Side-chain edits in a minibinder against a DUF3622 domain-containing protein

A leucine on a strand, just past a lysine and a glutamate, marked the place where this binding site turned from charged to hydrophobic. It belonged to the target, a DUF3622 domain-containing protein from Gammaproteobacteria, whose partner here was a 91-residue helical minibinder. Nothing here was measured, and every structure and binding effect was computed.

The target sequence, possibly one domain of the protein, was: MASSTKYSVILEEDENIWTSNVVRRASRKELIVSKTETGFKTEEEAQAWGDEALKEFVEQQGTRNKRHNEKR

The starting binder was: SAFRIRAVEATPEDAAALARFPYRSQRSPEDPDFRRLKRRVGAGVSDEEFLRRLRSNFKRMLRLRARYLRKGGRASEEVRREAREILRELQ

Structure prediction before any mutation:
């Protein structure tokens, strides 16, 4: 669950400026961008931002699951 | 034949709709962005088929979106040029 493939980081580059996208798989064939940031000067910076931002979504997913369990 | 649609101009609104698509639900024909794009280049196909074309162009839309964001959310000539190429693929 916590390391699910539901979220991933997709990087895009244009004119040496990197954009980081945290992408959620909404269904087998549907992807939706959940968060994005641009203006990174290197791939490494963009990846690091994406990895950190992705943790936020995994934590939110875990918190939502805990609330459901309490109500049960 | 190698002849394809050749006279599709990308407006600032087309570029904005394409750049927003990765954020939006891809399952609602009632979405104004979906309807705008379908009216522009999808008149000859079903809503379901046009949605498939949009989905298959997700990566190109991510690249357009990155360029769009780098240009401060403006539909510069460069952004519109890329949007035109995506519209061509949707036809």
């Amino acid at each position: 669950m916590a390391s699910s493939t539901k979220y991933s980081v997709i990087l895009e580059e244009d004119e040496n400026i990197w954009t980081s996208n945290v992408v959620r798989r909404a269904s087998r064939k549907e992807l939706i961008v959940s968060k994005t940031e641009t203006g990174f000067k290197t791939e490494e910076e963009a990846q690091a931002w994406g990895d950190e931002a992705l943790k936020e979504f995994v934590e939110q997913q875990g918190t939502r699951n805990k609330r459901h369990n309490e109500k049960r | 034949s190698a002849f394809r649609i050749r006279a599709v101009e990308a407006t600032p609104e087309d570029a904005a709709a394409l750049a927003r698509f990765p954020y939006r639900s891809q399952r609602s024909p009632e979405d104004p962005d979906f309807r705008r794009l379908k009216r522009r280049v999808g008149a000859g196909v079903s809503d379901e088929e046009f949605l498939r074309r949009l989905r298959s162009n997700f990566k190109r839309m991510l690249r357009l979106r990155a360029r769009y964001l780098r240009k401060g959310g403006r539909a510069s000539e460069e952004v519109r040029r890329e949007a035109r190429e995506i519209l061509r693929e949707l036809q």

In the starting model, binder F58 lay against target V23 and L31, and binder L62 against target I10 and E12. Both came from the binder's fourth helix, which also supplied salt bridges from R55 to target E30, from R67 to target D14, and from R70 to target D14 and E15. In the second helix, binder P22 formed a backbone hydrogen bond with target V33. Each variant was made from the running best, initially this design, and compared with it.

Taken on its own, L to Y at position 62 appeared to disfavor predicted binding strongly. Binder L62 had rested against target I10 and E12, whereas the tyrosine variant could not be placed reliably on the target. Tyrosine brings a rigid ring and a hydroxyl, which may have fitted poorly where a leucine met the strand. The leucine stayed.

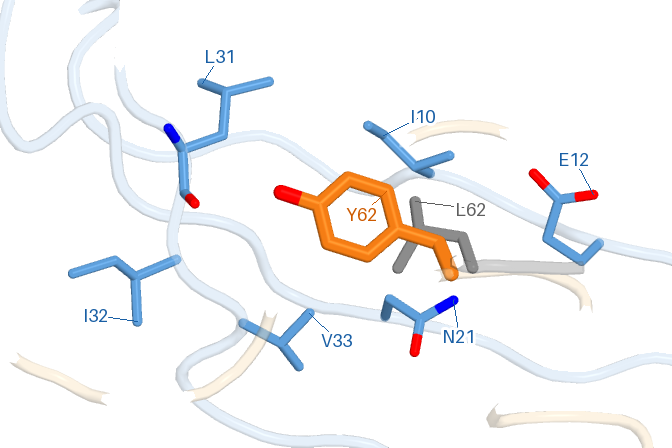
L to Y at position 62 is overlaid on the earlier pose, with the old side chain gray, the new one orange, and target residues including I10, E12 and N21 blue. In every panel, a dashed line is a polar contact in that particular model; the description keeps to bonds found in a majority of the models.

A to Y at position 66 made modelled binding far weaker. Binder A66, one turn farther along the fourth helix, had only grazed target E12 and T19, and tyrosine left no dependable binding arrangement. A lightly contacting alanine can look like an invitation to add bulk, but the helix probably ran too close to the target to admit a ring.

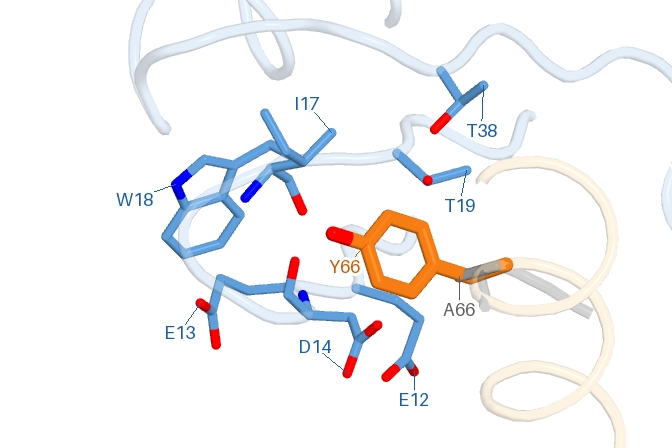
A to Y at position 66 is overlaid on the earlier pose near target E12, D14, I17 and T19.

When the smaller edit of A to V at position 66 was made, predicted binding again went down sharply. The alanine's faint contacts with target E12 and T19 gave way to an uncertain complex. Valine branches next to the backbone and suits helices less well than alanine, so either crowding or a less stable helix could have been responsible. The starting design remained the running best.

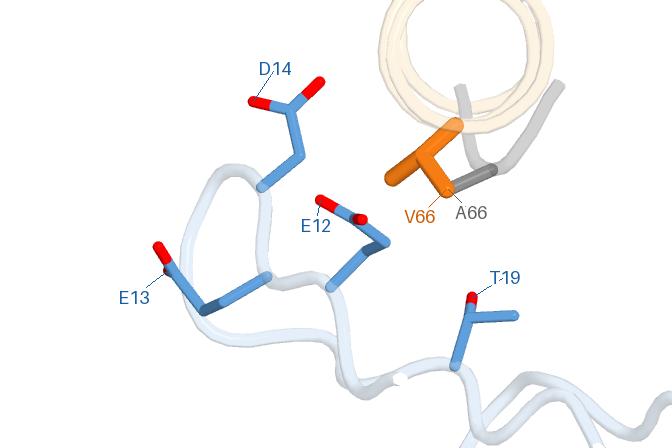
A to V at position 66 is shown with target E12, E13, D14 and T19.

Consider R to A at position 24, which improved computed binding. In a binder loop, R24 had brushed target E30 and I32, and A24 kept only the light touch on I32. The arginine had formed no salt bridge with that glutamate, so there was apparently little to lose, although the contacts did not explain the gain. This edit was carried forward.

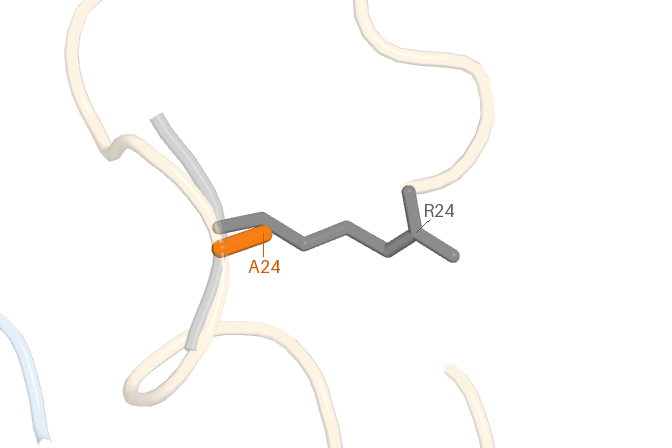
R to A at position 24 is shown, with no target residue near enough to draw.

When R to P at position 55 was modelled, it came out behind the running best. Binder R55 by now only skimmed target K29 and E30, and the proline variant had no trustworthy placement. Proline lacks the backbone amide hydrogen that a helix uses for hydrogen bonding, so a disturbed fourth helix may have added to the cost of losing arginine. The edit was dropped.

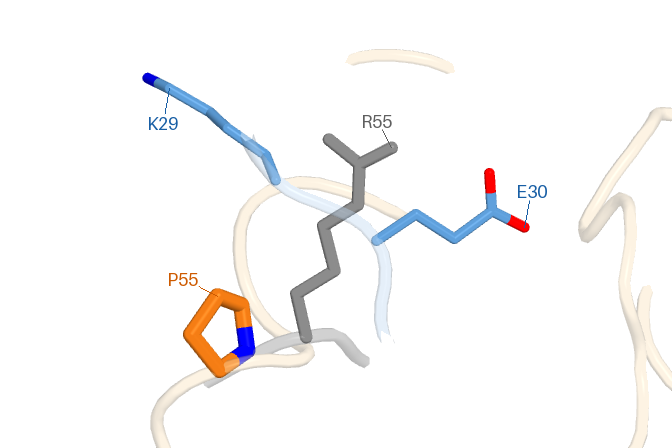
R to P at position 55 is overlaid on the earlier pose beside target K29 and E30.

For the variant with R to I at position 53, expected binding was far weaker than the running best's. Binder R53 had made no consistent contact with the target, and the isoleucine complex was uncertain, so contacts offered no explanation. One possibility was that a branched, hydrophobic side chain unsettled the fourth helix or the fold around it. Arginine was retained.

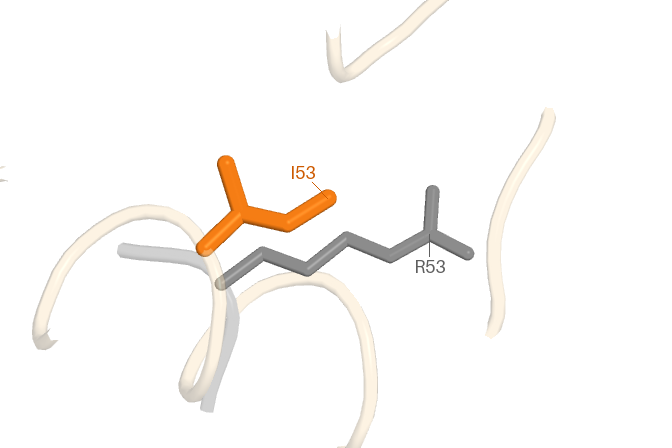
R to I at position 53 is overlaid on the earlier pose, with no target residue within drawing range.

Taken on its own in the binder that now carried A24, A to V at position 66 still appeared to disfavor predicted binding heavily. Here binder A66 sat snugly against target T19, while valine again gave no reliable complex. The same result in both backgrounds, together with the tyrosine result, suggested that this position had room only for a small side chain.

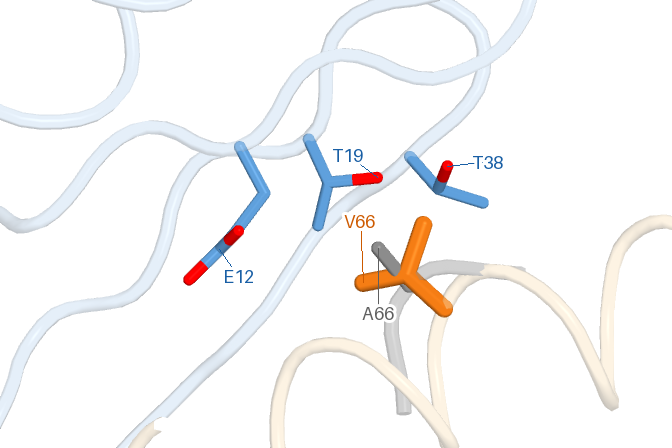
A to V at position 66 is shown with target E12, T19 and T38.

L to P at position 62 made predicted binding much weaker. Leucine had covered target I10 and E12, and with proline the binder found no convincing position. The edit probably both removed useful hydrophobic surface and distorted the helix, though this variant could not separate those effects. The running best was unchanged.

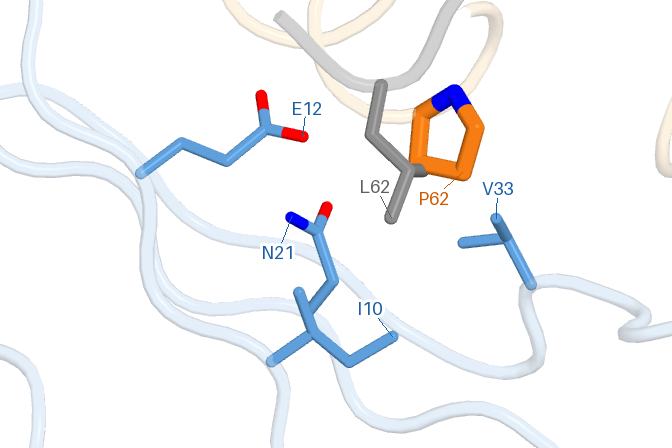
L to P at position 62 is shown with target I10, E12, N21 and V33.

When A to S at position 24 was made in this binder, computed binding went down. Alanine and serine both made only glancing contact with target I32, so the contacts did not account for the difference. Small size alone was apparently not enough in this loop, and alanine was kept.

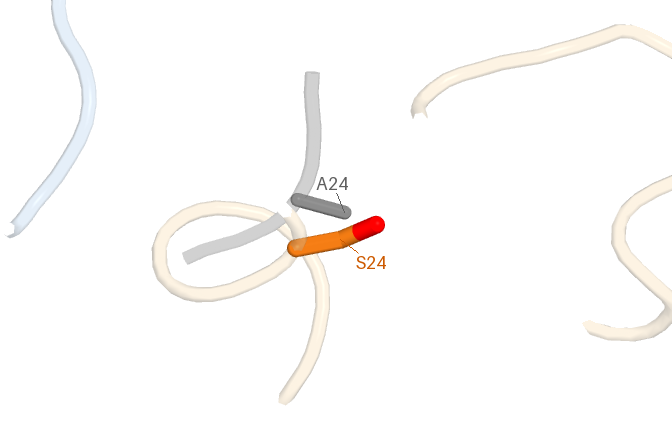
A to S at position 24 is shown without target residues, none being close enough to draw.

Consider Y to G at position 23, which improved predicted binding greatly. In the running best, binder Y23 in the second helix had leaned on target V33 and S34, whereas G23 only brushed target I32 and V33. Less contact thus went with a better prediction. The ring may have hindered the seating of the rest of the binder, or glycine may have let the backbone relax. The new running best carried both G23 and A24.

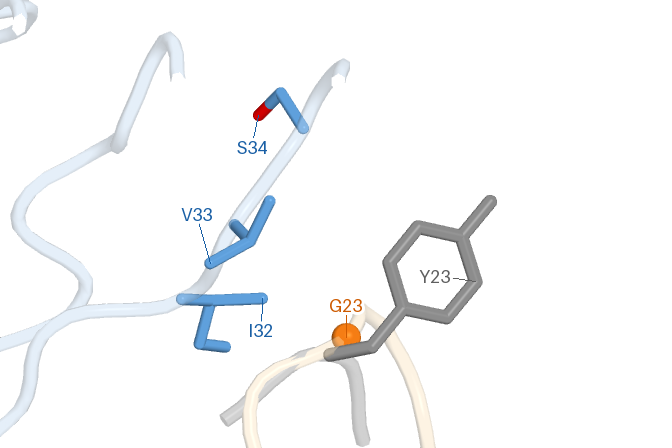
Y to G at position 23 is shown with target I32, V33 and S34.

When F to M at position 58 was modelled, it came out ahead of the running best and was carried forward. Binder F58 had lain against target V23 and L31, while M58 lay against L31 and V33, and the binder shifted on the target. Binder R52 and R55 gained contact with target E30, and the backbone of R55 formed a hydrogen bond with that of target L31. In exchange, binder P22 lost its backbone hydrogen bond to target V33, and binder R27 lost its packing and salt bridge with target E30. Methionine is hydrophobic but more flexible than phenylalanine, which may have let the fourth helix settle more favorably along this strand.

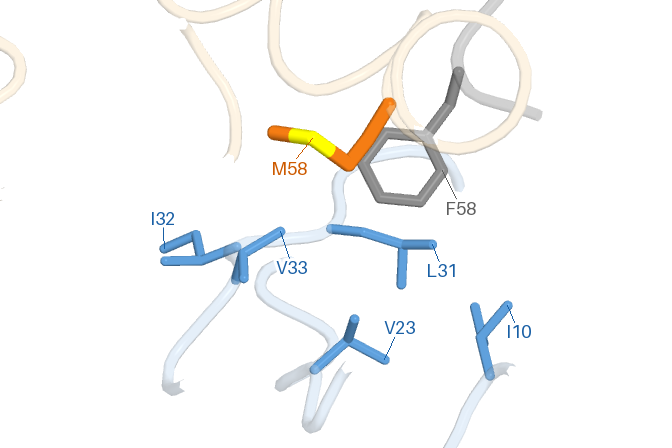
F to M at position 58 is shown with target I10, V23, L31, I32 and V33.

For the variant with R to F at position 55, expected binding was far weaker than the running best's. Binder R55 had contacted target E30 and I32 and made the backbone hydrogen bond to L31, but F55 kept only the E30 contact. The binder moved, restoring the bond from its P22 to target V33 and the contacts of its L62 with target I10 and E12. Meanwhile binder R52, M58 and K59 lost contact with target E30, V33 and I10, respectively. A neutral ring probably suited the glutamate's surroundings less well than a flexible, positive side chain. The edit was set aside.

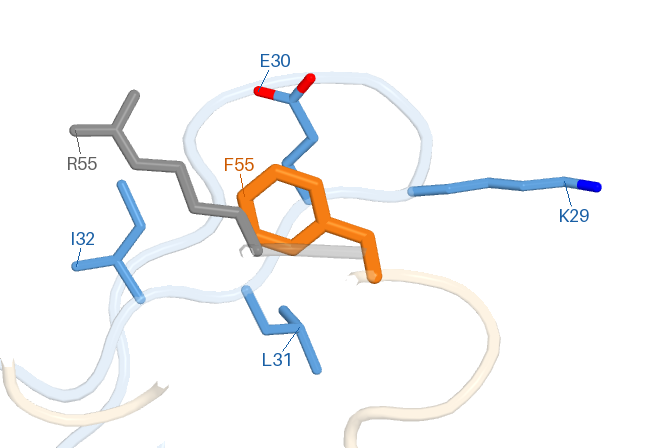
R to F at position 55 is shown with target K29, E30, L31 and I32.

Taken on its own, R to V at position 70 appeared to disfavor computed binding severely. From the fourth helix, binder R70 had reached target D14, E15 and I17 and formed a salt bridge with E15. The valine variant had no well-defined placement. Being short and uncharged, valine presumably could neither reach this acidic patch nor complement it, and arginine stayed.

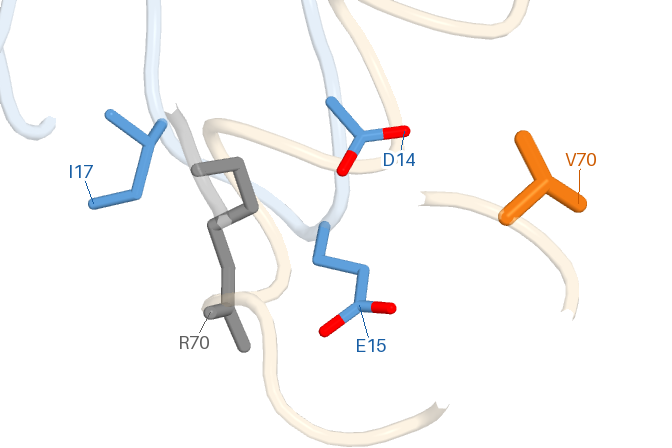
R to V at position 70 is overlaid on the earlier pose beside target D14, E15 and I17.

R to A at position 55 made predicted binding far weaker. Binder A55 merely grazed target K29, without the arginine's contacts to target E30 and I32 or its backbone bond to L31. As the complex rearranged, binder R52 left target E30, and binder M58 left target L31 and V33. Binder P22 regained its bond to target V33, binder K59 formed a salt bridge with target E12, and binder L62 met target I10, but these did not compensate. Alanine and phenylalanine both have the backbone atoms needed for the L31 bond, so its loss in both variants suggested that the arginine side chain held the backbone in place.

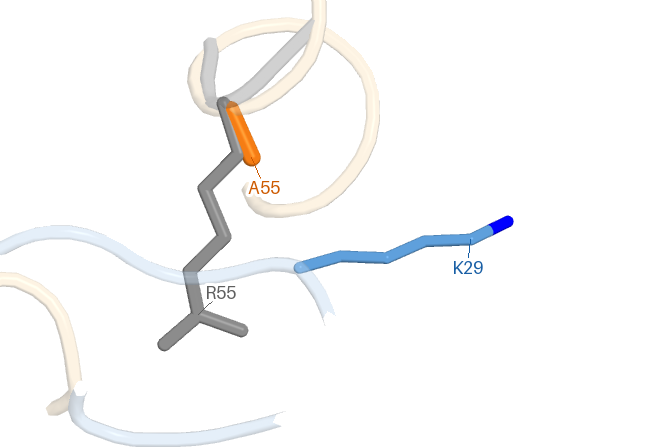
R to A at position 55 is shown near target K29, with the old binder overlaid on the new pose.

When L to T at position 62 was made, modelled binding fell steeply. In the running best, binder L62 now rested on target N21 and V33, and threonine left the complex unresolved. Threonine is shorter, more polar and less favorable in a helix. Alongside tyrosine and proline, it pointed to a need for a medium-sized, helix-friendly hydrophobic residue here.

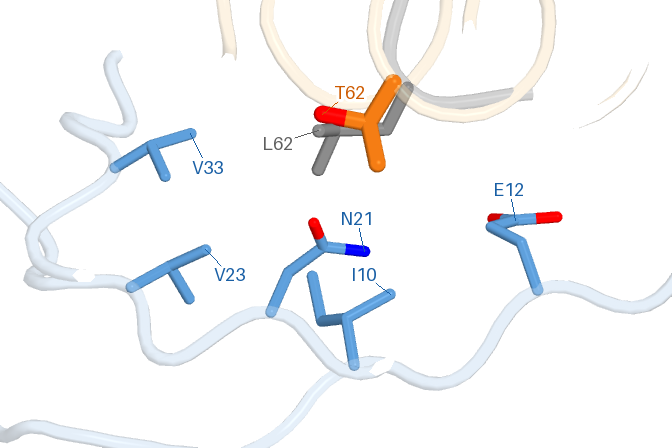
L to T at position 62 is overlaid on the earlier pose with target I10, E12, N21, V23 and V33.

Consider P to V at position 22, which worsened predicted binding greatly. Binder P22 had retained only slight contact with target V33, yet the valine variant could not be positioned with any certainty. That contact hardly explained so large a loss. Proline's restricted backbone may have helped shape the second helix next to the flexible G23, and it was kept.

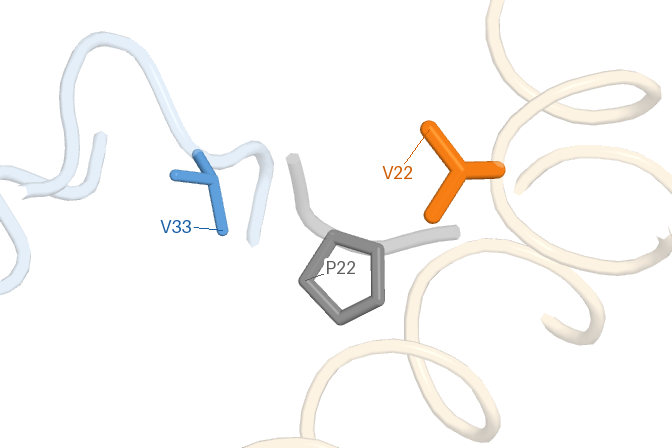
P to V at position 22 is overlaid on the earlier pose beside target V33.

When M to Q at position 58 was modelled, it came out far behind the running best. Binder M58 had nestled against target L31 and V33, while glutamine gave no credible arrangement. The side chains are similar in length and flexibility, so polarity was the likely cause. Glutamine's amide would have had to shed water to lie against side chains that offer no hydrogen bonds.

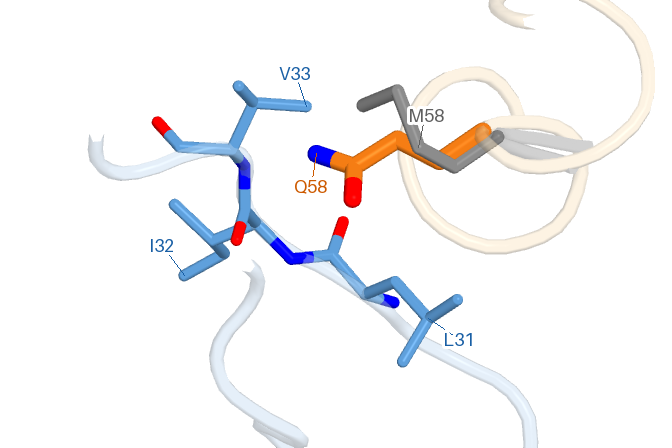
M to Q at position 58 is overlaid on the earlier pose with target L31, I32 and V33.

The best design overall combined Y to G at position 23, R to A at position 24 and F to M at position 58. Its predicted binding was far better than the starting design's, and its interface was modelled with confidence.

Its sequence was: SAFRIRAVEATPEDAAALARFPGASQRSPEDPDFRRLKRRVGAGVSDEEFLRRLRSNMKRMLRLRARYLRKGGRASEEVRREAREILRELQ

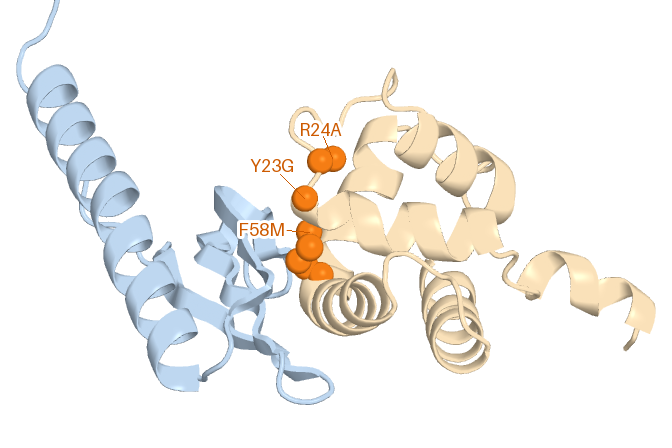
The whole final complex is shown with the target pale blue, the binder pale orange, and the side chains that differ from the start as orange spheres.

For this target, the predictions favored a binder helix with a hydrophobic middle and positive flanks. In the middle, they preferred flexible, nonpolar M58 against target L31 and V33, L62 against target N21 and V33, and a small alanine at position 66. On one flank, binder R55 lay against target E30 and I32 and bonded to the backbone of L31. On the other, binder R70 met target D14, E15 and I17. Binder R52, K59, R67 and L69 completed the interface, at target E30, I10 and L31, D14, and T38 respectively, though none was varied. Away from the main contacts, the predictions favored binder P22, G23, A24 and R53.

The predictions argued against added bulk at binder position 66, a polar side chain at 58, a ring or a short polar residue at 62, proline within the contact helix, and uncharged replacements for the arginines at 55 and 70, which faced the target's acidic residues.